Binder substitutions against an N-acetyltransferase family protein

The target is an N-acetyltransferase family protein from Actinomycetota, possibly a single domain of it.

Target sequence: MLVCVPTHDHLIRRAGLGDAGTIGAIYDEAIATGVATFAAGLHDADERAAWLAGRGDRAPVWVLERDGGVVAWAALAPFSHREWYDGVAEYTVYVSGTAQGAGVGGQMLDHLIGEAPALGYWKLVGMVLEGNDAGLALARRRGFREVGTHRAHGHVNGAWRDVTVVELHLEQAR

Starting minibinder: RKLTKEERVKKFAYILAKTYSKYNGYPPFNKDGKLTKDDLKFLKEKFGDQFKEYKKNFDELKKL

Predicted structure:
């Protein structure tokens, strides 16, 4: 009998509305470090709860618990609501500063890759802000291809930043 | 400045509607943050189970 144990004890589960505060706190850290941009109107817990509630079945959010606390979250969303793009999802992964360097981002991205086919996705796309070297390295380690860089594409803290696009074509039965 | 309960309920409903429209391709809701009765009916039908935890906020919105 083989027991496959991850490098760290953890639980990955769908986010509930009770996670809105912690999801927001982790997101606020990402904004402060320049790996995400502040989204207007998503600053307080009620806004974050409404955001979680409104996403729907094809735009799920997962959290990772470690030692009884949520330390990361990840999400998929349709790349576009145009029907000929239905198989493409955008992904995001955010890890609390207290859990950096422990493989948590990889665990979350692996989870998204595993869940995406059941949601009808055959390709993941990531938008990596300039300066987010960890996010780019994570994508590379999971076999994502760098498609290219959009210059001055994302508005962050009063400046237009470059955005590198990465993609992973998911293995699937036709 | 701290928002009134009414303002919090309106903001919750507005963000919910905006999020749903973004991820599901539903046409945009009222941009000034005022939801019509038809918008509220749609949100209640679509998100009825999700509103159990926020039932008071949604019921307060109906009063407006």
């Amino acid at each position: 009998m083989l027991v496959c144990v991850p490098t760290h004890d953890h639980l990955i589960r769908r986010a509930g509305l009770g996670d809105a505060g912690t999801i927001g706190a982790i997101y606020d850290e990402a904004i402060a470090t320049g790996v995400a941009t502040f989204a207007a109107g998503l600053h307080d817990a009620d806004e974050r709860a409404a955001w979680l509630a409104g996403r729907g079945d094809r735009a799920p959010v997962w959290v990772l618990e470690r030692d009884g606390g949520v330390v990361a979250w990840a999400a998929l969303a349709p790349f576009s609501h145009r029907e000929w793009y239905d198989g493409v999802a955008e992904y995001t992964v955010y890890v609390s500063g207290t859990a950096q360097g422990a493989g948590v981002g990889g665990q979350m991205l692996d989870h998204l890759i595993g869940e995406a086919p059941a949601l009808g996705y055959w390709k993941l796309v990531g938008m990596v802000l300039e300066g987010n070297d960890a996010g780019l390295a994570l994508a590379r380690r999971r076999g994502f291809r760098e498609v290219g860089t959009h210059r001055a594409h994302g508005h962050v803290n009063g400046a237009w930043r470059d955005v590198t696009v990465v993609e992973l074509h998911l293995e699937q039965a036709r | 400045r701290k928002l009134t309960k009414e303002e919090r309920v309106k903001k919750f409903a507005y963000i919910l509607a905006k999020t749903y429209s973004k991820y599901n391709g539903y046409p945009p809701f009222n941009k000034d943050g005022k939801l019509t009765k038809d918008d509220l009916k749609f949100l209640k039908e679509k998100f009825g189970d999700q509103f159990k935890e926020y039932k008071k906020n949604f019921d307060e919105l109906k009063k407006l």

All structures and binding outcomes described here come from computed models of the complex, not from measurements.

1. What does histidine in place of the binder's Phe12 do? Result: Predicted affinity decreases sharply. In the starting design, Phe12 sits on the first helix and rests against the target's Ala49 and Ala50. With histidine, the binder has no reliably modelled position on the target. The alanine methyl groups probably suit a nonpolar ring better than a smaller, polar one.

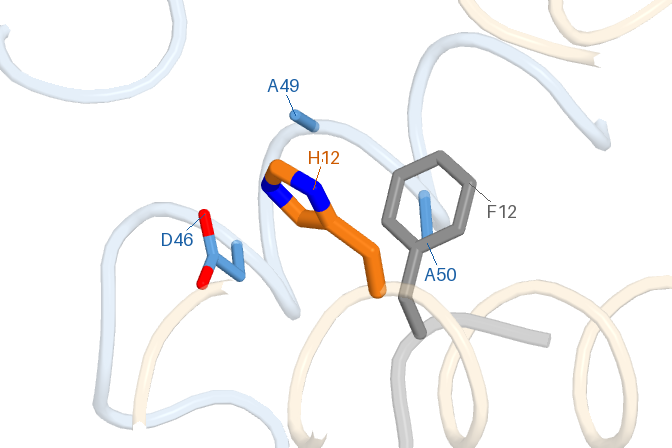
Histidine (orange) in place of Phe12 (gray), overlaid on the earlier pose, with target Asp46, Ala49 and Ala50 in blue. Here and below, any dashes link polar atoms that lie close in one sampled model; the description keeps to bonds found in a majority of the models.

2. How does the binder fare with asparagine in place of Ile15 and aspartate in place of Pro28? Result: It is a poorer predicted binder than the starting design. Ile15, on the first helix, lies against target Glu47, Ala50 and Trp51, while Pro28 is in a loop with no consistent target contact. The candidate's placement is uncertain. A polar amide may fit poorly where isoleucine was, but the effects of the two substitutions cannot be separated.

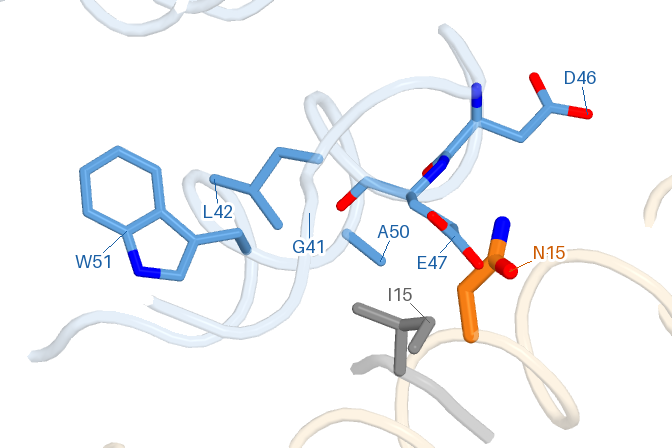
Asparagine in place of Ile15, with target residues including Glu47, Ala50 and Trp51.

3. What happens with alanine in place of both Ile15 and Leu16 on the binder's first helix? Result: Predicted binding is much weaker. Ile15 meets target Glu47, Ala50 and Trp51, and Leu16 meets target Ala53. With both shortened, no dependable complex emerges. Lost hydrophobic surface is a plausible cause, though this candidate does not show which position matters more.

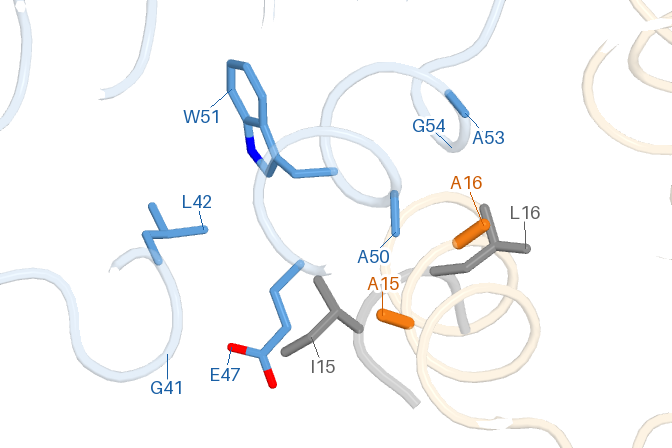
Alanine in place of Ile15 and Leu16, with target residues including Glu47, Ala50, Trp51 and Ala53.

4. What is the effect of glutamate in place of the binder's Tyr23? Result: The substitution is computed to be highly unfavorable. Tyr23, on the first helix, hydrogen-bonds to target Arg55 and lies against that residue and target Ala59 and Ala77. Glutamate could in principle pair with the arginine, yet the binder's position becomes uncertain. A complementary charge apparently cannot replace the ring's broad surface.

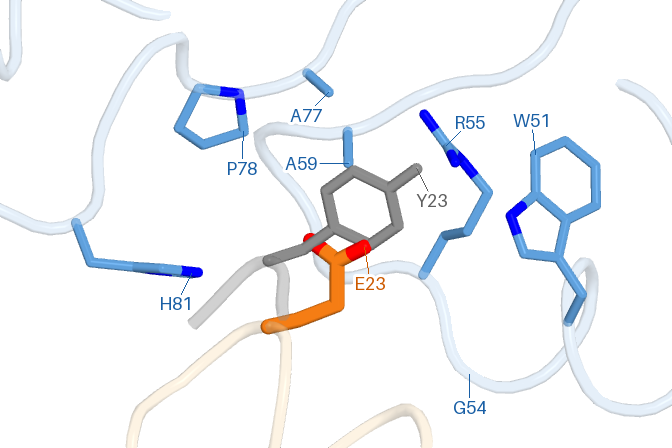
Glutamate in place of Tyr23, with target residues including Arg55, Ala59 and Ala77.

5. What follows from glutamate in place of Lys11 on the binder's first helix? Result: Predicted affinity decreases. Lys11 forms salt bridges with target Asp44 and Glu47, whereas the glutamate candidate cannot be placed with confidence. Reversing the charge likely turns attraction to this acidic patch into repulsion.

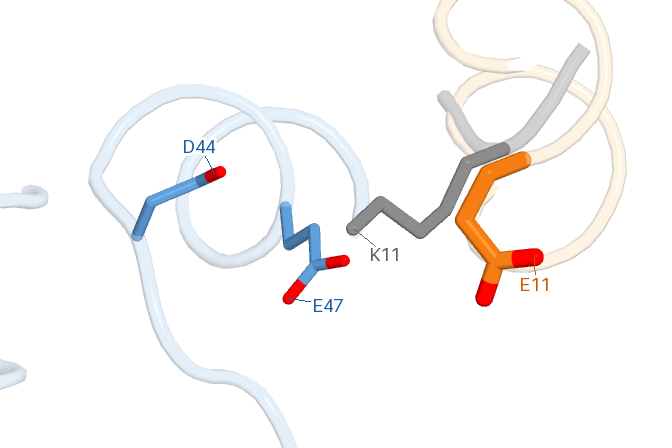
Glutamate in place of Lys11, with target Asp44 and Glu47.

6. On the binder's second helix, what does glutamate in place of Phe47 do? Result: The candidate is a far poorer predicted binder. Phe47 covers target Gly54, and with glutamate the model gives no trustworthy arrangement. Glycine leaves the backbone exposed, a surface that a flat ring probably covers better than a carboxylate, which prefers water.

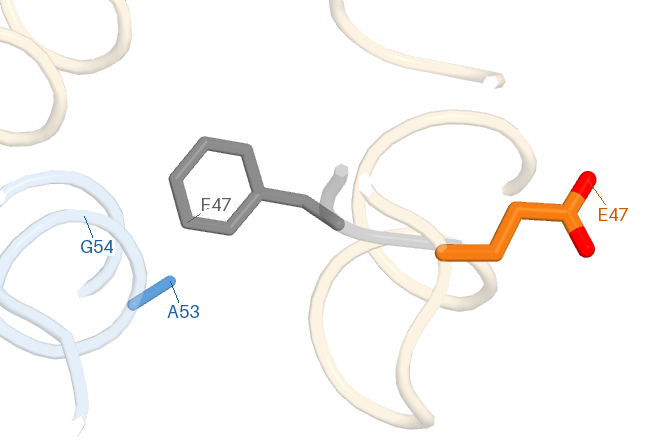
Glutamate in place of Phe47, overlaid on the earlier pose, with target Ala53 and Gly54.

7. How does asparagine in place of the binder's Leu16 compare? Result: Predicted binding is far weaker, and the starting design remains the running best. Leucine touches target Ala53, while the asparagine candidate has no well-defined placement. The two side chains are broadly similar in size, so the outcome suggests that this position needs nonpolar character.

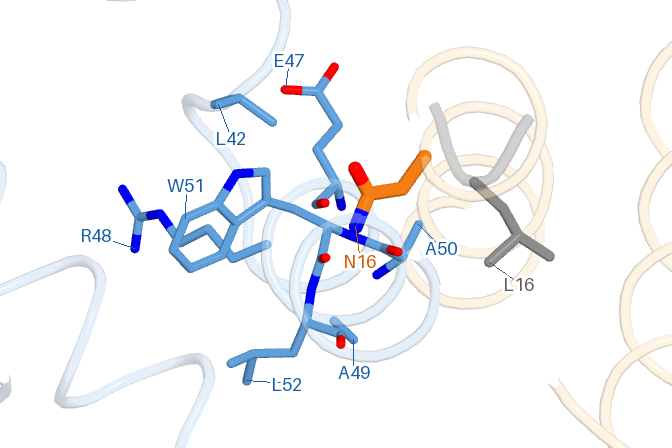
Asparagine in place of Leu16, overlaid on the earlier pose, with target residues including Ala49, Ala50 and Trp51.

8. What happens when the binder has alanine in place of Ile15 and isoleucine in place of Leu61? Result: Predicted affinity increases, and both substitutions enter the running best. Ala15 still touches target Glu47 but no longer reaches Ala50 or Trp51. On the second helix, Ile61 settles against target Ala45 and Ala49, where leucine had no lasting contact. Elsewhere, the binder's Lys22 gains a backbone hydrogen bond to target His81, and its Tyr23 a hydrogen bond to target Trp51. Its Lys11 loses the salt bridge to target Glu47, and its Tyr20 the backbone hydrogen bond to target Gly54. This comparison alone credits neither substitution.

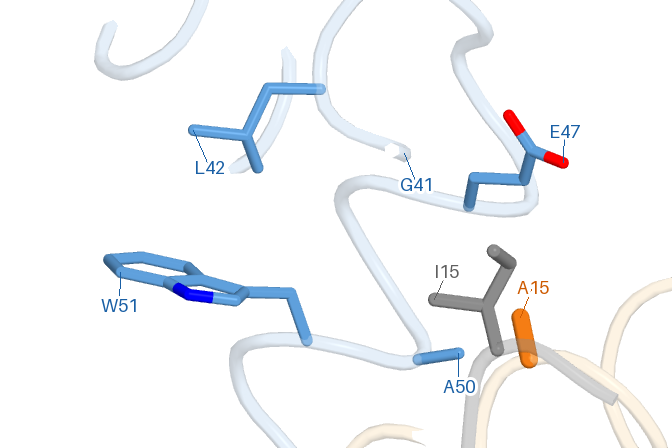
Alanine in place of Ile15, with target residues including Glu47, Ala50 and Trp51.

9. With the binder's Ala15 retained, what does leucine in place of Ile61 do? Result: Predicted binding is weaker than for the running best. Contact with target Ala45 and Ala49 disappears, although binder Tyr20 regains its backbone bond to target Gly54. This reversal isolates a contribution from Ile61. Isoleucine branches closer to the backbone than leucine, which may fit it better against these alanines.

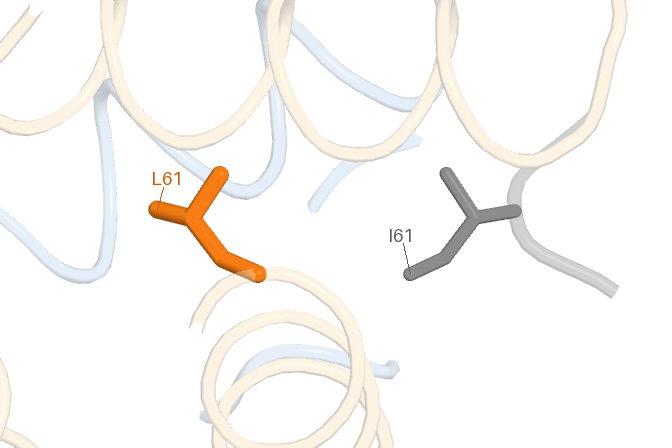
Leucine in place of Ile61, with the previous binder overlaid on the new pose.

10. What about leucine in place of Phe47 and serine in place of Glu53, both on the binder's second helix? Result: The pair is computed to be unfavorable. Leu47 keeps the contact with target Gly54, but Ser53 only grazes target Leu17, against which glutamate rested. Among other shifts, binder Tyr54 trades packing against target Asp46 for Leu17, and binder Ile61 loses target Ala45. The smaller side chains may fit less snugly, but either could be responsible.

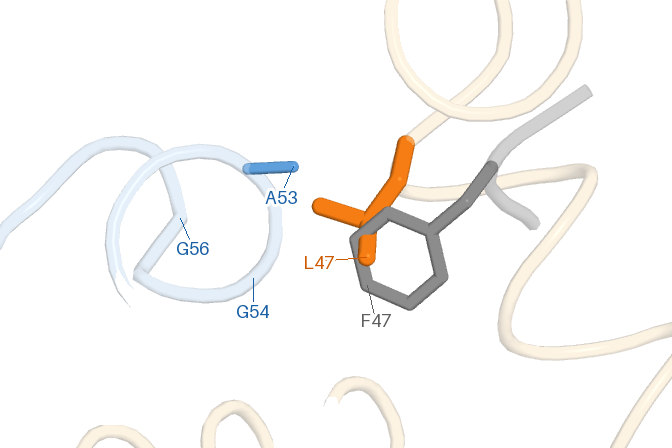
Leucine in place of Phe47, with target Ala53, Gly54 and Gly56.

11. At the binder's C-terminus, what does arginine in place of Leu64 do? Result: The candidate is a better predicted binder and becomes the running best. Arginine touches target Gly21 just as leucine did, and binder Phe12 now also reaches target Ala53. A charged side chain may suit a chain end better than a hydrophobic one, but the local contacts offer no clear explanation.

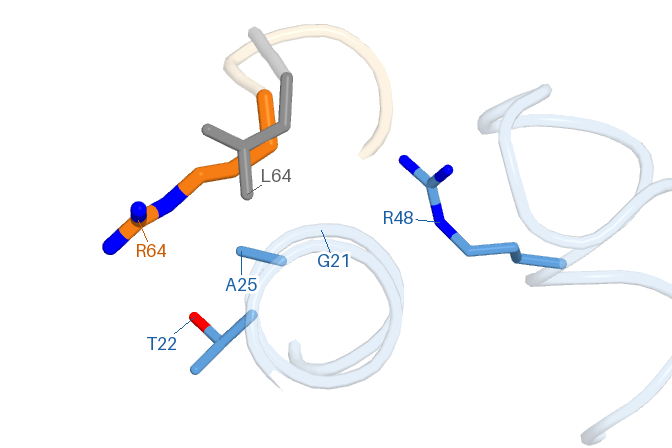
Arginine in place of Leu64, with target Gly21, Thr22, Ala25 and Arg48.

12. How does histidine in place of the binder's Arg64 fare? Result: Predicted affinity is essentially unchanged, and the running best keeps arginine. Histidine gives up the contact with target Gly21 and makes no stable replacement. That contact therefore seems dispensable, and the difference from leucine may lie in the polarity that arginine and histidine share.

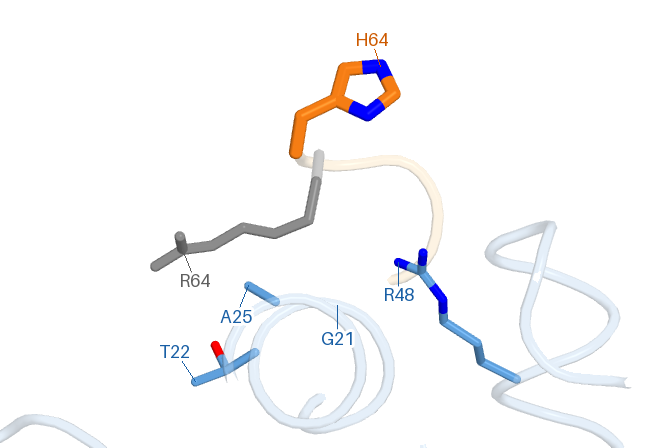
Histidine in place of Arg64, with target Gly21, Thr22, Ala25 and Arg48.

13. What is the effect of leucine in place of Pro28 in the binder's loop? Result: Predicted binding is stronger, so Leu28 is carried forward. Neither residue consistently touches the target. However, binder Leu16 gains contact with target Ala50 and Gly54, and binder Lys11 gains a salt bridge to target Asp46 while losing its packing against Asp44 and Glu47. Binder Phe12 loses target Ala53. The effect is presumably indirect: removing proline's backbone constraint may let the first helix sit differently.

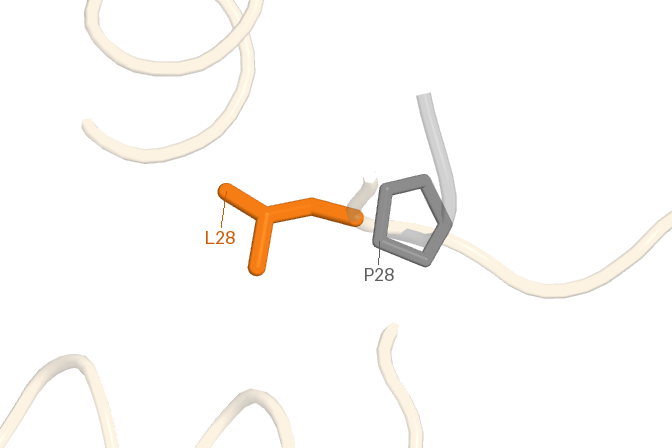
Leucine in place of Pro28, with no target residue near enough to show.

14. What happens with asparagine in place of Phe12 and phenylalanine in place of Leu16 on the binder? Result: Predicted affinity decreases greatly. Asn12 merely brushes target Asp46, Glu47 and Ala50, whereas the ring lay firmly on Ala49 and Ala50. Phe16 keeps target Ala53 and Gly54 but loses Ala50. The binder also loses its Lys11 salt bridge to target Asp46 and its Tyr23 hydrogen bond to target Trp51. Removal of the ring at position 12 is a likely cause, given the histidine candidate, though Phe16 may contribute.

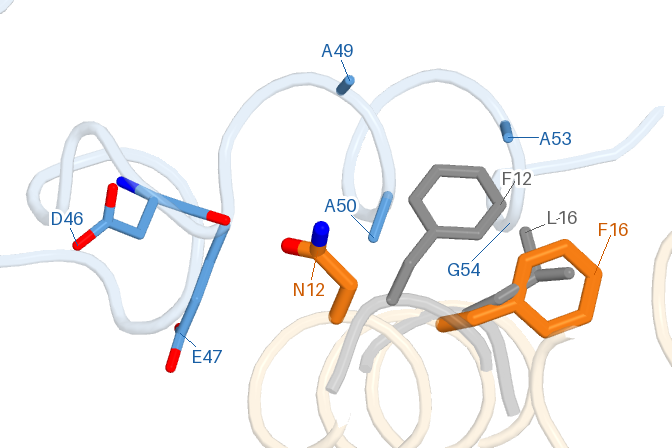
Asparagine in place of Phe12 and phenylalanine in place of Leu16, with target residues including Ala49, Ala50, Ala53 and Gly54.

15. What does leucine in place of the binder's Phe12 do? Result: It is computed to be strongly unfavorable. Packing against target Ala49 and Ala50 gives way to glancing contact with Asp46 and Ala50. Binder Phe51 picks up target Leu17 and Ala53, but binder Lys11 loses target Asp46, and binder Leu16 loses target Gly54. Since leucine is also nonpolar, position 12 appears to need phenylalanine's size and flat shape as well as its hydrophobicity.

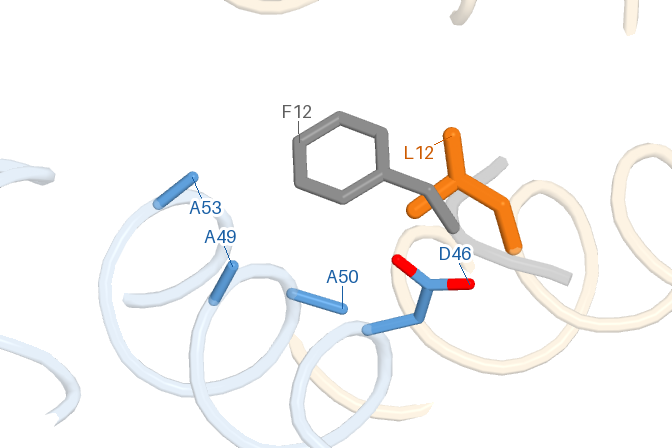
Leucine in place of Phe12, with target Asp46, Ala49, Ala50 and Ala53.

16. How does alanine in place of Arg8, on the binder's first helix, compare? Result: This is a poorer predicted binder than the running best. Arg8 forms a salt bridge with target Asp46, which alanine hardly reaches. Binder Lys11 also loses its bridge to that aspartate, and binder Ile61 loses target Ala45. A long, positive side chain probably helps anchor the helix at the acidic patch.

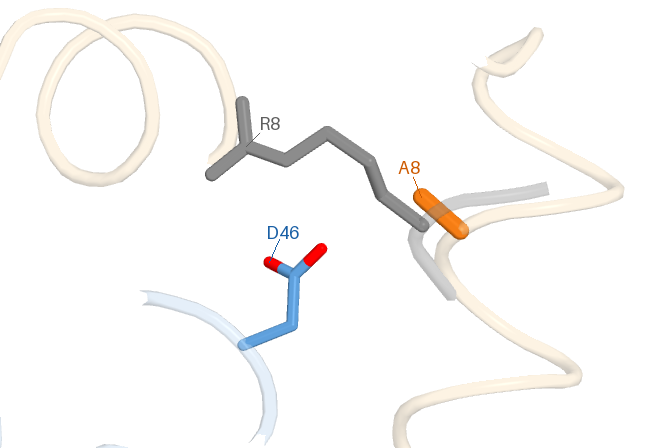
Alanine in place of Arg8, with target Asp46.

17. At the end of the binder's first helix, what follows from tryptophan in place of Asn24? Result: Predicted binding is about the same, and Asn24 stays. Tryptophan preserves the hydrogen bond to the backbone of target Arg55 and adds contact with target Arg58 and Pro78. Losses elsewhere may offset this extra surface, including the binder's Lys11 salt bridge to target Asp46 and its Lys22 backbone bond to target His81.

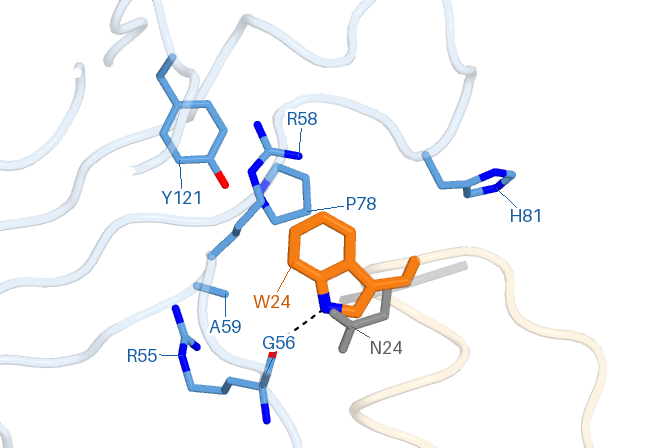
Tryptophan in place of Asn24, with target residues including Arg55, Arg58, Pro78 and His81.

18. How does the binder fare with methionine in place of Lys22 and serine in place of Phe47? Result: Predicted affinity decreases steeply. Met22, on the first helix, retains the backbone hydrogen bond to target His81, while Ser47 no longer covers target Gly54. The binder's Lys11 also loses target Asp46, and its Leu16 loses target Ala50. These contacts and the earlier glutamate candidate point toward position 47, although the methionine is not tested alone.

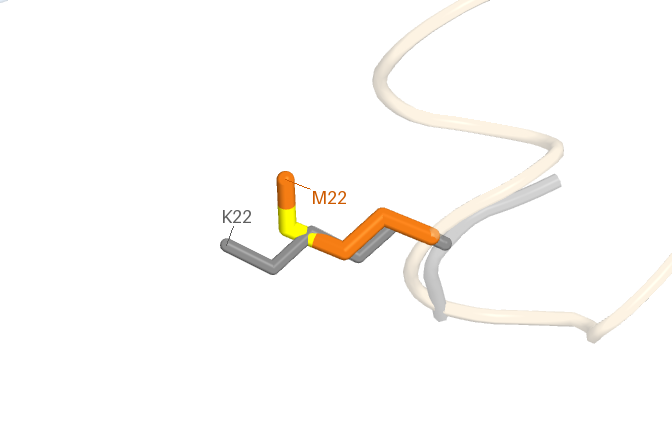
Methionine in place of Lys22, with no target residue near enough to show.

19. What does aspartate in place of the binder's Asn24 do? Result: Predicted binding is much weaker. Aspartate touches target His81 but loses the hydrogen bond to the backbone of target Arg55. The bonds from binder Lys22 to target His81 and from binder Tyr23 to target Trp51 also vanish. Asparagine and tryptophan side chains can donate a hydrogen bond and charged aspartate cannot, which may explain why a large change in size is tolerated here while this near match in shape is not.

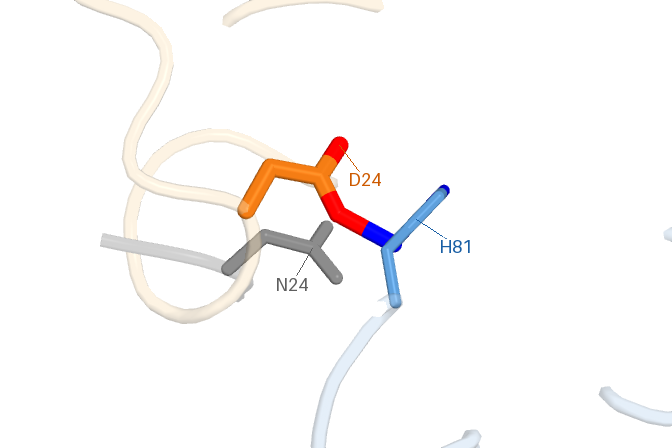
Aspartate in place of Asn24, with target His81 and the previous binder overlaid on the new pose.

The overall best is candidate 13, a far better predicted binder than the starting design, with a confidently modelled interface. It carries alanine in place of Ile15, leucine in place of Pro28, isoleucine in place of Leu61 and arginine in place of Leu64.

Final sequence: RKLTKEERVKKFAYALAKTYSKYNGYPLFNKDGKLTKDDLKFLKEKFGDQFKEYKKNFDEIKKR

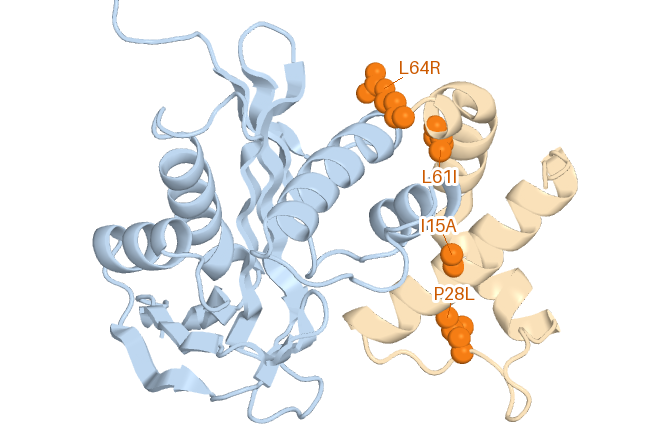
The final complex, with the target in pale blue, the binder in pale orange and side chains that differ from the start as orange spheres.

The predictions favor a binder that covers the target's helical alanines and glycine with well-fitting nonpolar side chains. On the first helix, that means Phe12 against target Ala49 and Ala50, and Leu16 against target Ala50, Ala53 and Gly54. On the second, it means Phe47 over target Gly54, and Ile61 against target Ala45 and Ala49.

Around this core, they favor positive side chains at binder positions 8 and 11, facing target Asp44 and Asp46. Near target Trp51 and Arg55, they favor the binder's Tyr23, which both packs and hydrogen-bonds, and a hydrogen-bond donor at position 24. Binder position 15 can be as small as alanine, at least alongside Ile61. Leucine is preferred to proline at position 28, and arginine and histidine serve about equally at position 64.

The predictions advise against smaller or polar replacements for the binder's Phe12, polar residues at its positions 16 and 47, removal of its Arg8 side chain, and negative charge at its positions 11, 23 and 24.